Target, a GntR family transcriptional regulator from Alphaproteobacteria: MARKQDPNGEKTRPDEISQRIMADINAGVLRRGEWLKQIDLERRYDCTRIKVRDALAYLHSKRLVEHIPNRGYRVPEPDAVRESEIGEVRALLEAHAAADVIDQATDGDVARLRELAEAFREAAFNGTSFSQIEANYAFHAVLYGFCRNAVLRELMLDMRQQGPAAPVGQWQTLAQLQRATQDHFDIVDAIEQRDLNLLRRRIMAHIAGERRQEEKTDDA

Starting nanobody, numbered sequentially along its chain: QVQLVESGGGLVQPGGSLRLSCAASGSISKFQVLGWYRQAPGEQRESVASMFLLGIIDYADSVKGRFTISRDNAKNTVALQMNSLKPEDTAVYYCHAARFIDGDELEYWGQGTQVTVSS

Here is the predicted structure of the unmutated complex.
């Protein structure tokens, strides 16, 4: 169980073109919803058709761009309703699984989770979108690994792969990355305290922060 | 600005029962967490019973099988039925509610109601 590798993580480092495309997306030069036409990218980056094709396929495998069959690739446009609905399902599943985390995690596991939270902090402030994805996945994969029900564990992992990757969604600002960083530490702290009620609340807060509501119409 | 007000506390003999009620000044349907905590003198506040989304309910090990949490959305109340009370259940009991906005947990607490179990 503890030896399972990141199912989405390949050890292949992103090539130069993938990094340039992602930088342009982050800078807003390539806008949300924009189609990423092969010819335009070849011209923009002065590179071959094969290099653009491979870069787009790589970014798609990381859910950083969308592929529409027979239409091509585009910069994802977040679907707030679908993301909210995914979050509701995740909250149910992960809050339920929290009991196994409390029951199964050792003090050594807590220390490992804290190291993974530190790795995410480093990626958030000094890394790339790619390292952020890897570090976040590593933290949550270990966390889900405590779930005794293998089908539930698989479902939780699948639900995290719905929709665009966080760097093109909920981690577009430093404040959003700071919040995600703090959420990981809050979760580890709850596990260290063996406080199931607190752990569930920290997980729910984390999921709510990932979906970030754009409207301020909620009443207290 | 939801206010929570507890009632139903009091003095009871060991083995007895009490029902605590928590009235909210507004709708409780928007809270993702509703629950009861307690604090005995010199101790930290501890969770007694919590109700999460879609029927997830937790009880502290010390009260499982004896306490039951419930809610009434129409009346905006949360209740704690306490049976087979023991002297160690003596504490101030607090109603708790939480909702999550932009990743922040907003918590609401009542002022507390005293429960005393004395032989």
């Amino acid at each position: 169980m503890a030896r399972k590798q990141d199912p989405n993580g390949e050890k292949t480092r992103p090539d130069e073109i993938s990094q340039r495309i992602m930088a342009d997306i982050n800078a807003g030069v390539l806008r949300r919803g924009e189609w990423l036409k092969q010819i335009d990218l070849e011209r923009r980056y002065d590179c071959t058709r094969i290099k653009v094709r491979d870069a787009l396929a790589y970014l798609h495998s990381k859910r950083l761009v969308e592929h529409i069959p027979n239409r091509g690739y585009r910069v994802p446009e977040p679907d707030a309703v679908r993301e909210s609905e995914i979050g509701e399902v995740r909250a149910l599943l992960e809050a339920h699984a929290a009991a196994d985390v409390i029951d199964q995690a050792t003090d050594g596991d807590v220390a490992r989770l804290r190291e993974l939270a530190e790795a995410f902090r480093e990626a958030a402030f000094n890394g790339t979108s790619f390292s952020q994805i890897e570090a976040n996945y590593a933290f949550h994969a270990v966390l889900y690994g405590f779930c005794r029900n293998a089908v539930l564990r698989e479902l939780m992992l699948d639900m995290r792969q719905q929709g665009p990757a966080a760097p093109v969604g909920q981690w577009q600002t430093l404040a959003q990355l700071q919040r995600a960083t703090q959420d990981h530490f809050d979760i580890v702290d709850a596990i260290e305290q063996r406080d199931l009620n607190l752990l569930r609340r920290r997980i729910m807060a984390h999921i709510a922060g990932e979906r970030r509501q754009e409207e301020k119409t909620d009443d207290a | 600005q939801v206010q929570l007000v507890e009632s139903g506390g009091g003095l009871v003999q060991p083995g007895g029962s009490l029902r605590l009620s928590c009235a909210a000044s507004g709708s409780i349907s928007k809270f993702q967490v509703l629950g009861w905590y307690r604090q005995a003198p010199g101790e930290q506040r501890e969770s007694v019973a919590s109700m999460f989304l879609l029927g997830i309910i937790d009880y502290a090990d010390s009260v499982k099988g004896r306490f039951t949490i419930s809610r009434d959305n129409a009346k905006n109340t949360v209740a704690l039925q306490m049976n087979s009370l023991k002297p160690e259940d003596t504490a101030v009991y607090y109603c708790h509610a939480a909702r999550f906005i932009d990743g922040d947990e907003l918590e609401y607490w009542g002022q507390g109601t005293q429960v005393t179990v004395s032989s």

All structures and effects on binding described here were computed by a prediction model, not measured.

## Step 1: positions 30, 54 and 102

The binder's Lys30 went to Arg, Leu54 to Phe and Asp102 to Thr. Lys30 had grazed target Asp219, Leu54 had rested on target Leu92, and Asp102 had made a backbone hydrogen bond to target Arg179. Predicted binding was weaker. The variant could not be placed reliably, and no single substitution could be blamed.

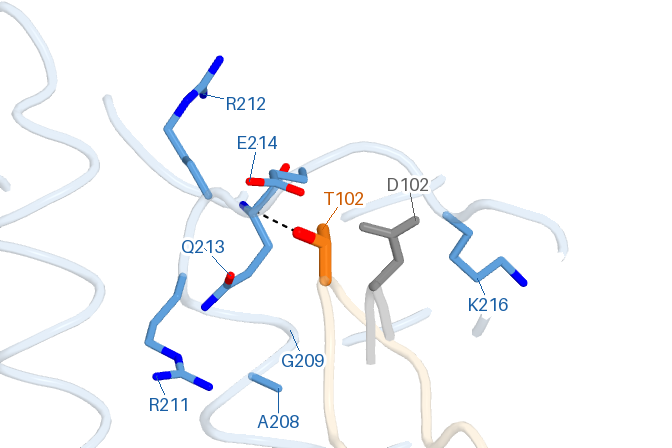
Asp102 to Thr near target Ala208, Gly209 and Arg211, with the old side chain gray, the new one orange and target residues blue. Throughout, dashed lines are the polar contacts of just the one model drawn; the text goes by what most predictions agree on, which may be fewer bonds.

## Step 2: positions 30, 58 and 99

Lys30 became Ile, Asp58 became Ser and Arg99 became Ser. Both basic residues had skimmed target Asp219, while CDR2's Asp58 had touched target Leu196 and formed a salt bridge with Arg200. This was a predicted loss, with no dependable binding orientation. Removing the charge opposite Arg200 may have contributed.

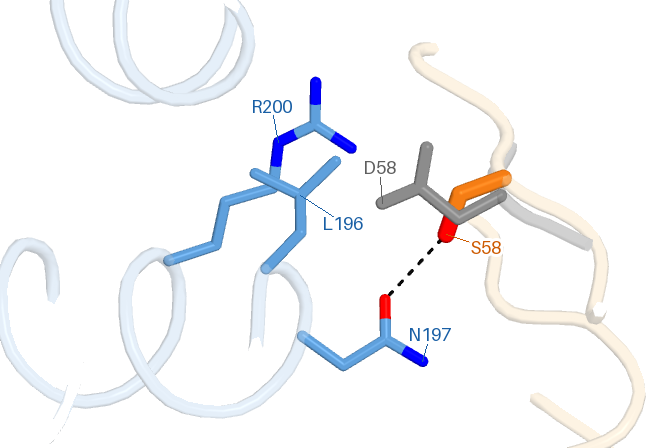
Asp58 to Ser beside target Leu196, Asn197 and Arg200.

## Step 3: position 30

CDR1's Lys30, which brushed target Asp219, was changed to His. Predicted binding held level, and the starting design stayed the running best. His30 made no lasting contact, suggesting that the lysine had added little.

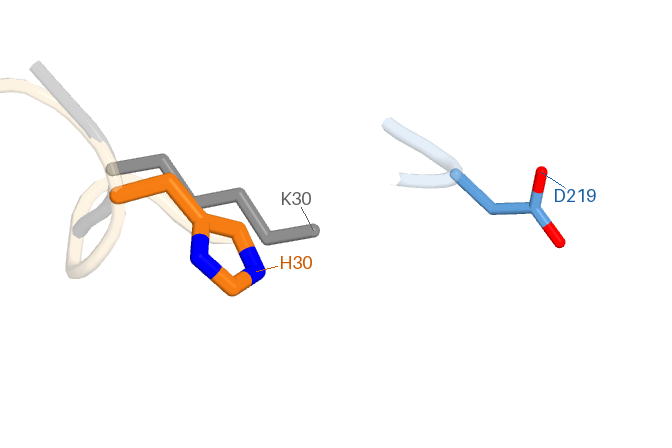
Lys30 to His near target Asp219.

## Step 4: position 54

Leu54, lying against target Leu92 from CDR2, went to Gly. The variant was a better predicted binder and became the running best. Gly54 only grazed Leu92, so added contact was not the explanation. Glycine may have relieved crowding or let the loop turn more easily.

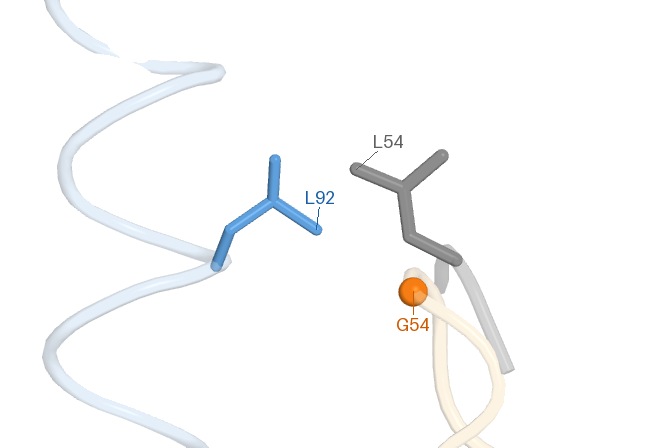
Leu54 to Gly beside target Leu92.

## Step 5: positions 53 and 107

Leu53 became Pro and Glu107 became Asp. The leucine had covered target Ala91, Leu92 and Met204, and the glutamate had paired with target Arg201. The result was a predicted gain, and both substitutions were carried forward.

Pro53 retained only Met204, and the shorter Asp107 had no steady partner. Binder Glu105 settled against Arg201, while binder Tyr37 lost its hydrogen bond to it. These contacts did not explain the gain, though proline may have stiffened CDR2 in a useful shape.

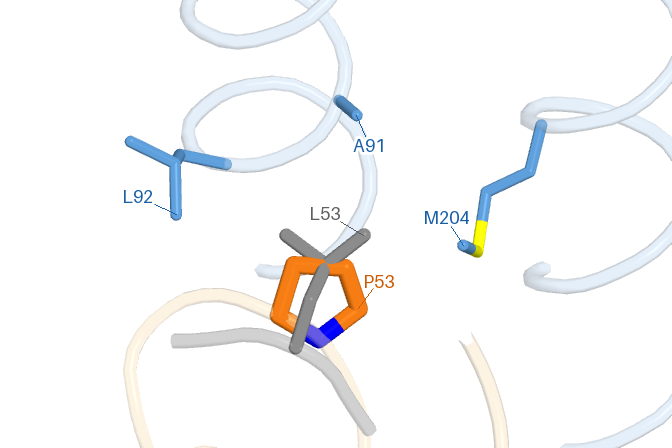
Leu53 to Pro near target Ala91, Leu92 and Met204.

## Step 6: positions 52 and 102

Phe52, whose ring lay across target Asn197, Arg200 and Met204, went to Leu. Asp102, bonded through its backbone to target Arg179, went to Phe. The variant was far inferior by the score and lacked a trustworthy placement. Losing a broad aromatic face, crowding the CDR3 loop, or both could have been responsible.

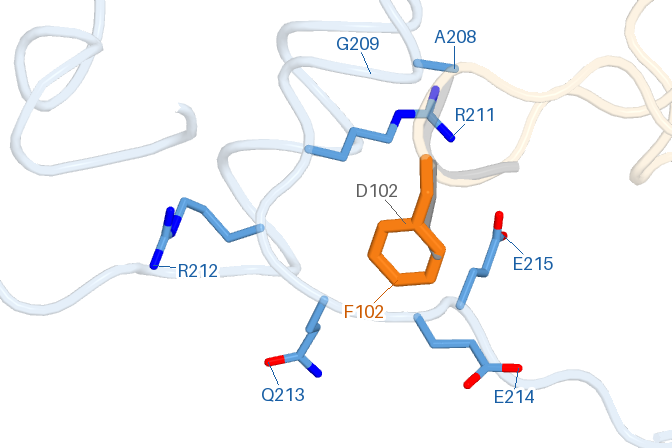
Asp102 to Phe near target Ala208, Gly209 and Gln213.

## Step 7: positions 100 and 102

In CDR3, Phe100 became Leu and Asp102 became Pro. Phe100 had sat on target Arg201, Met204 and Ala205, and Asp102 had held Arg179 through its backbone. Predicted binding was much weaker, and the arrangement of the complex was uncertain. Leucine covers less surface, and proline restricts the backbone, so either might have unsettled the loop.

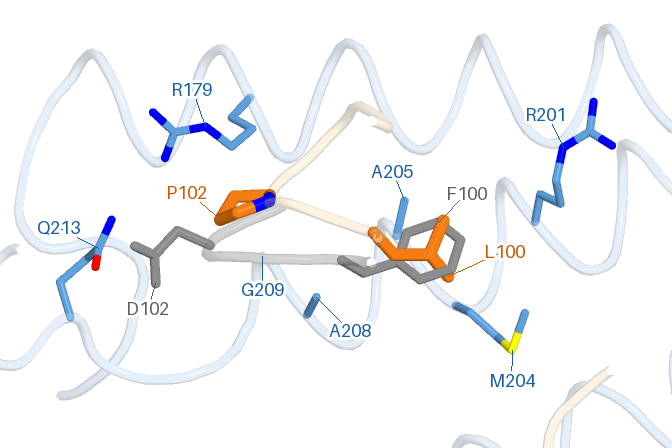
Phe100 to Leu and Asp102 to Pro near target Arg179, Arg201, Met204 and Ala205.

## Step 8: positions 53 and 102

Pro53, touching target Met204, went to Ile, and Asp102, the backbone partner of target Arg179, went to Gly. Predicted binding was essentially unchanged, and neither was kept.

Ile53 also reached target Ala91 and Leu92, and binder Ile56 met Arg200, but binder Tyr37 lost its hydrogen bond to Asn197. Gly102 preserved the Arg179 bond, which evidently needed no acidic side chain.

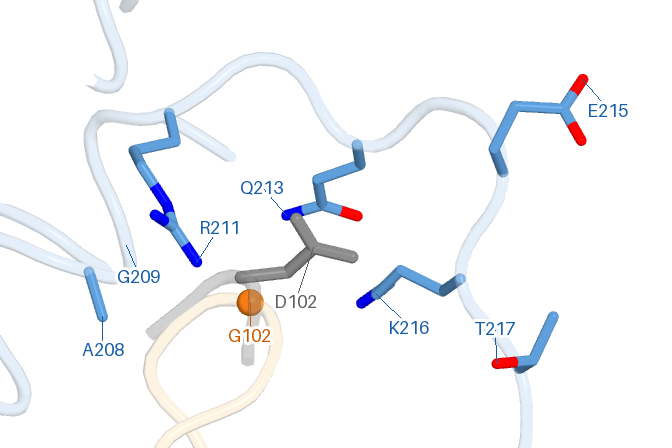
Asp102 to Gly near target Ala208, Gly209 and Arg211.

## Step 9: position 54

Gly54, just within reach of target Leu92, was replaced by Lys. This alone caused a large predicted loss, leaving no credible docking. A long, charged side chain probably suited neither the nonpolar leucine nor a turn that favored glycine.

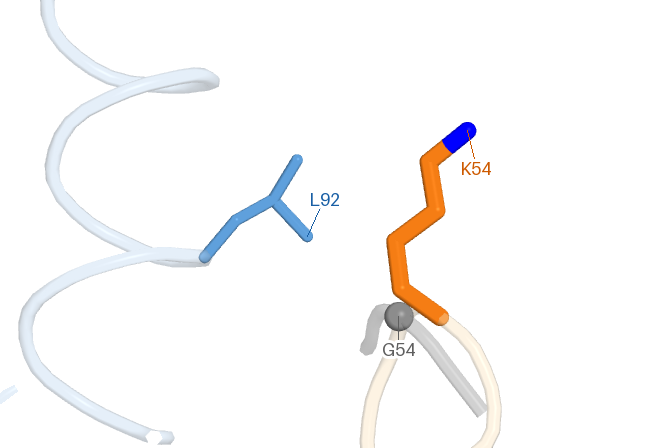
Gly54 to Lys beside target Leu92.

## Step 10: position 103

CDR3's Gly103, in light contact with target Arg179, Ala205, Ala208 and Gly209, became Ser. The substitution was predicted to diminish binding sharply, and the binder could not be positioned reliably. The loop may have passed too close to the target for even a small side chain, or needed backbone angles that glycine adopts most easily.

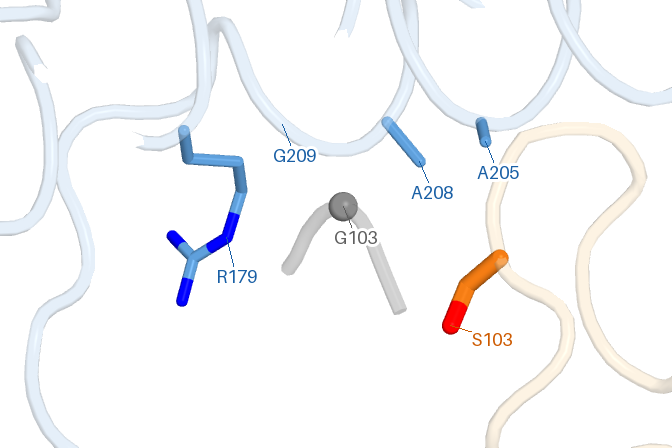
Gly103 to Ser, laid onto the earlier design's pose, with target Arg179, Ala205, Ala208 and Gly209.

## Step 11: positions 50, 99 and 102

Ser50 went to Leu, Arg99 to Lys and Asp102 to Gly. Ser50 had hydrogen-bonded to target Asn197, Arg99 had skimmed target Asp218 and Asp219, and Asp102 had bonded to Arg179. Predicted binding was stronger, and all three entered the running best.

Leu50 leaned on Asn197, Lys99 brushed Asp218, and Gly102 kept the backbone bond. Elsewhere, binder Val33 and Tyr37 engaged target Arg201, and Pro53 reached Leu92. The binder seemed to sit more snugly, though the credit could not be divided.

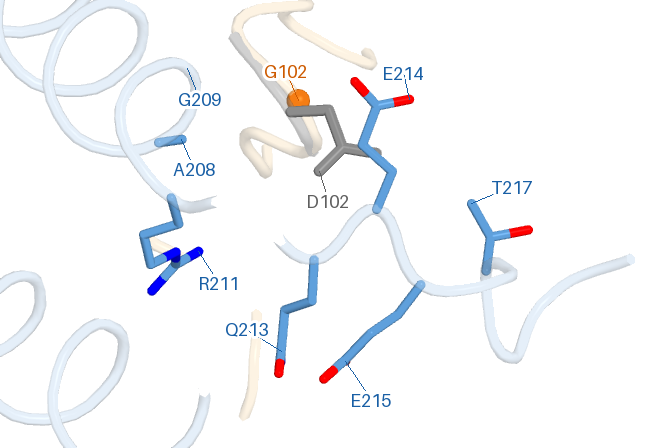
Asp102 to Gly near target Ala208, Gly209 and Gln213.

## Step 12: positions 52, 100 and 101

Phe52 became Trp, Phe100 became Tyr and Ile101 became Arg. The rings had flanked target Met204, while Ile101 had grazed target Ala208 and Glu215. The variant was about equal by the score and was not adopted.

Both new rings kept the old contacts, Trp52 added target Arg201, and Arg101 formed a salt bridge with Asp218, but binder Val33 left Arg201. Other aromatics thus appeared acceptable, although extra contacts brought no net benefit.

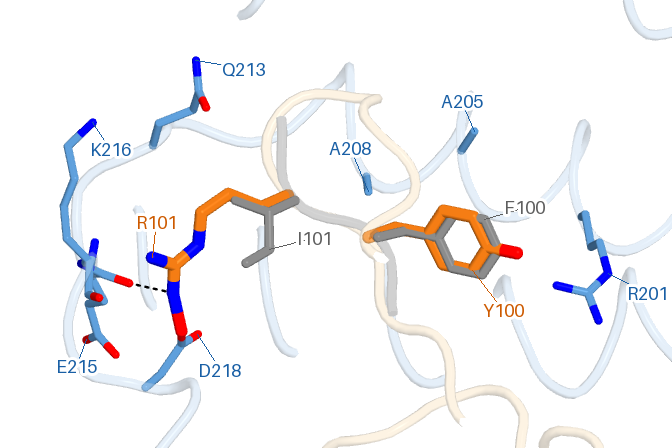
Phe100 to Tyr and Ile101 to Arg near target Arg201, Ala205, Glu215 and Asp218.

## Step 13: positions 30 and 58

Lys30, now paired with target Asp218, went to Tyr, and Asp58, paired with target Arg200, went to Trp. This made a poorer predicted binder.

Tyr30 found no steady partner, and Trp58 lay against target Asn197. Binder Tyr37 lost its bond to Asn197, and Val33 slipped off Arg201. Aromatic bulk apparently could not replace the charge pairing.

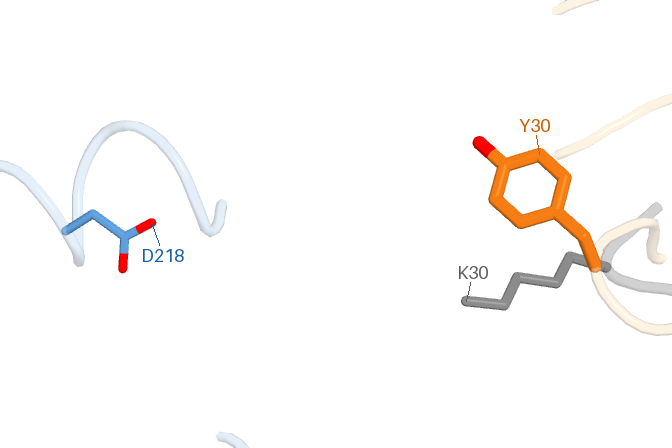
Lys30 to Tyr near target Asp218.

## Step 14: positions 50, 99 and 102

Leu50 returned to Ser, Lys99 returned to Arg, and Gly102 became Phe. They had respectively leaned on target Asn197, brushed Asp218 and bonded to Arg179. The combination was inferior by the score.

Ser50 hydrogen-bonded to Asn197, Arg99 made no lasting contact, and Phe102 traded Arg179 for target Gln213. Binder Val33 shifted to Met204, and binder His96 and Asp107 lost the bonds they had by then formed with target Arg201. That loosened grip plausibly contributed.

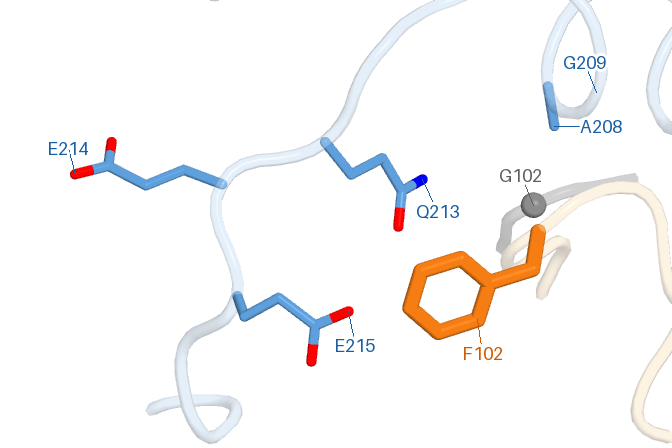
Gly102 to Phe near target Ala208, Gly209 and Gln213.

## Step 15: positions 52, 100 and 103

Phe52 went to Asn, Phe100 to Leu and Gly103 to Asn. The rings had covered the target from Asn197 to Ala205, and Gly103 had skirted Ala208 and Gly209. A large predicted loss followed, with no convincing placement. Given step 10, replacing Gly103 might have sufficed, so the cost of removing the rings remained unclear.

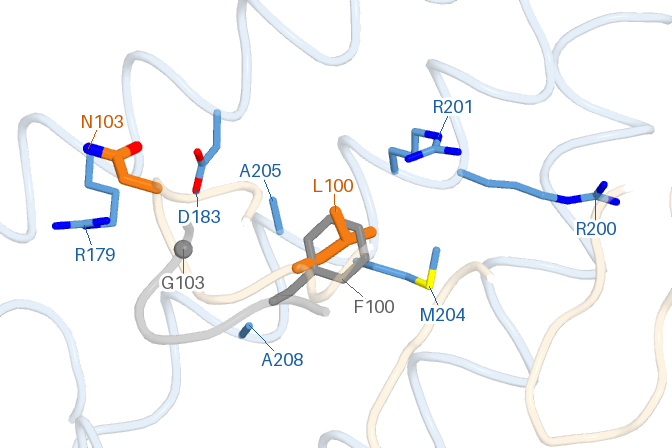
Phe100 to Leu and Gly103 to Asn, laid onto the earlier design's pose, with target Arg179, Arg201, Met204 and Ala208.

## Step 16: positions 33, 56 and 58

Val33 became Thr, Ile56 became Tyr and Asp58 became Trp. They had respectively touched target Arg201, rested on target Ala95 and His96, and paired with Arg200. Predicted binding was far weaker, and the orientation was unresolved. Two large rings close together may have overcrowded CDR2, besides removing its salt bridge.

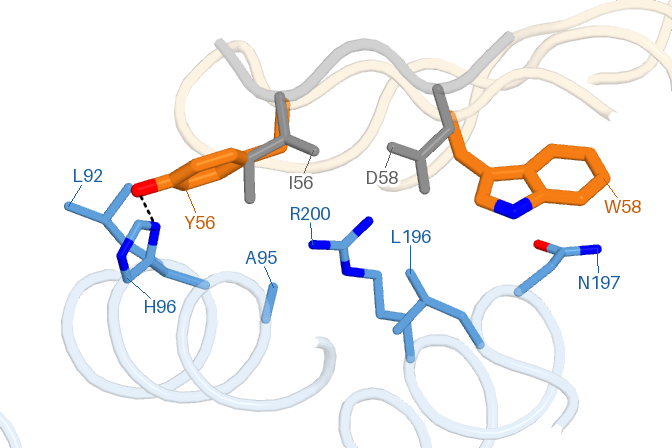
Ile56 to Tyr and Asp58 to Trp near target Ala95, His96, Asn197 and Arg200.

## Step 17: position 102

Gly102, hydrogen-bonded through its backbone to target Arg179, went to Thr. The variant was a much poorer predicted binder and could not be docked with confidence. Since Asp and Gly had both supported that bond, threonine's branching next to the backbone may have disfavored the required loop shape.

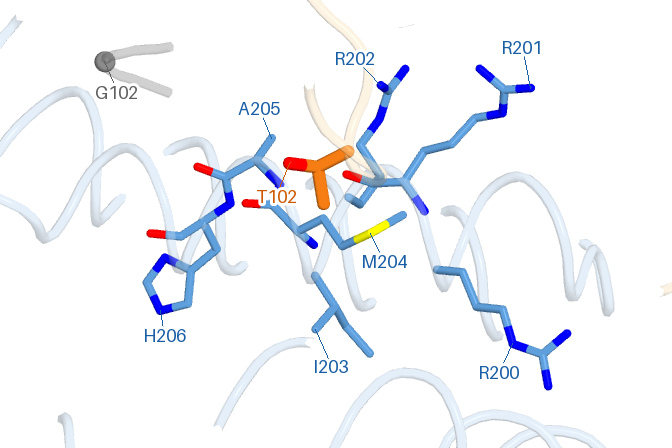
Gly102 to Thr, laid onto the earlier design's pose, with target Arg201, Met204 and Ala205.

## Step 18: positions 50, 53 and 102

Leu50 went to Ser, Pro53 to Val and Gly102 to Asp. Leu50 had touched target Asn197, Pro53 had touched Leu92 and Met204, and Gly102 had bonded to Arg179. Together they were predicted to diminish binding.

Ser50 regained its hydrogen bond and Val53 added target Ala91, but Asp102 only grazed Arg179, Ala208 and Gly209. Binder His96 and Asp107 again let go of target Arg201. Step 14 shared both this pattern and Ser50, hinting that Leu50 helped seat the binder.

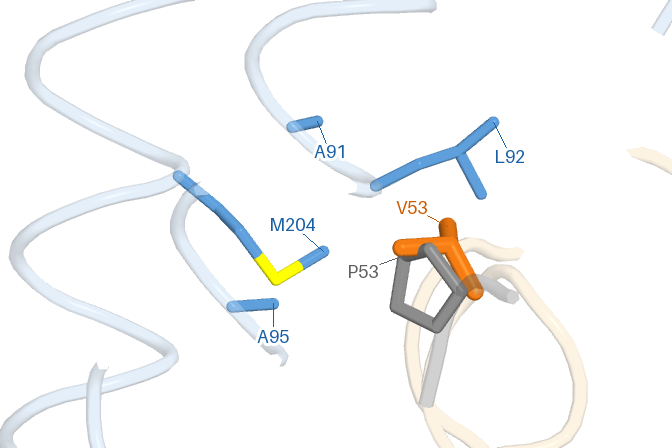
Pro53 to Val near target Ala91, Leu92, Ala95 and Met204.

## What the predictions favor

The overall best came from step 11 and carried Leu50, Pro53, Gly54, Lys99, Gly102 and Asp107. It was a far better predicted binder than the start, although its modelled interface was only moderately confident.

Final sequence: QVQLVESGGGLVQPGGSLRLSCAASGSISKFQVLGWYRQAPGEQRESVALMFPGGIIDYADSVKGRFTISRDNAKNTVALQMNSLKPEDTAVYYCHAAKFIGGDELDYWGQGTQVTVSS

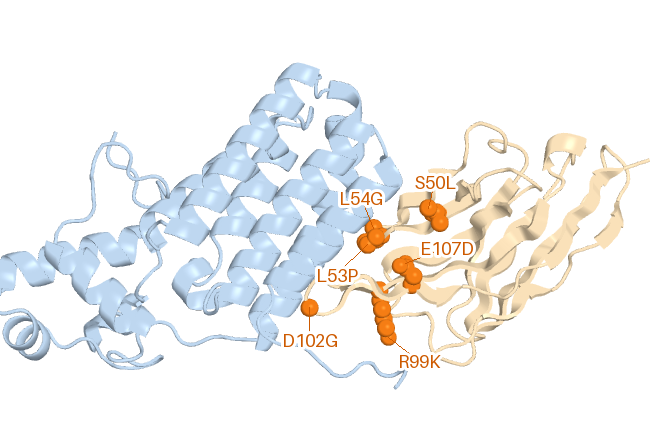
The final complex, with the target pale blue, the binder pale orange and side chains that differ from the start as orange spheres.

The predictions favored aromatics at binder positions 52 and 100, covering the target helix around Met204. Nonpolar Val33, Leu50, Pro53 and Ile56 extended that surface, while binder Tyr37 and His96 supplied hydrogen bonds to target Arg201. Acidic side chains met the target's arginines: Asp58 with Arg200, Asp104 with Arg179, Glu105 with Arg201 and Arg202, and Asp107 with Arg201. Several of these binder residues were never varied alone, or at all, so their roles remained inferences.

The clearest preferences were for glycine at binder positions 54 and 103, and for a residue at 102, such as glycine, that preserved the backbone bond to Arg179. The predictions argued against Lys54, Thr102 and Ser103 individually and, less directly, against removing either aromatic ring or the charge at 58.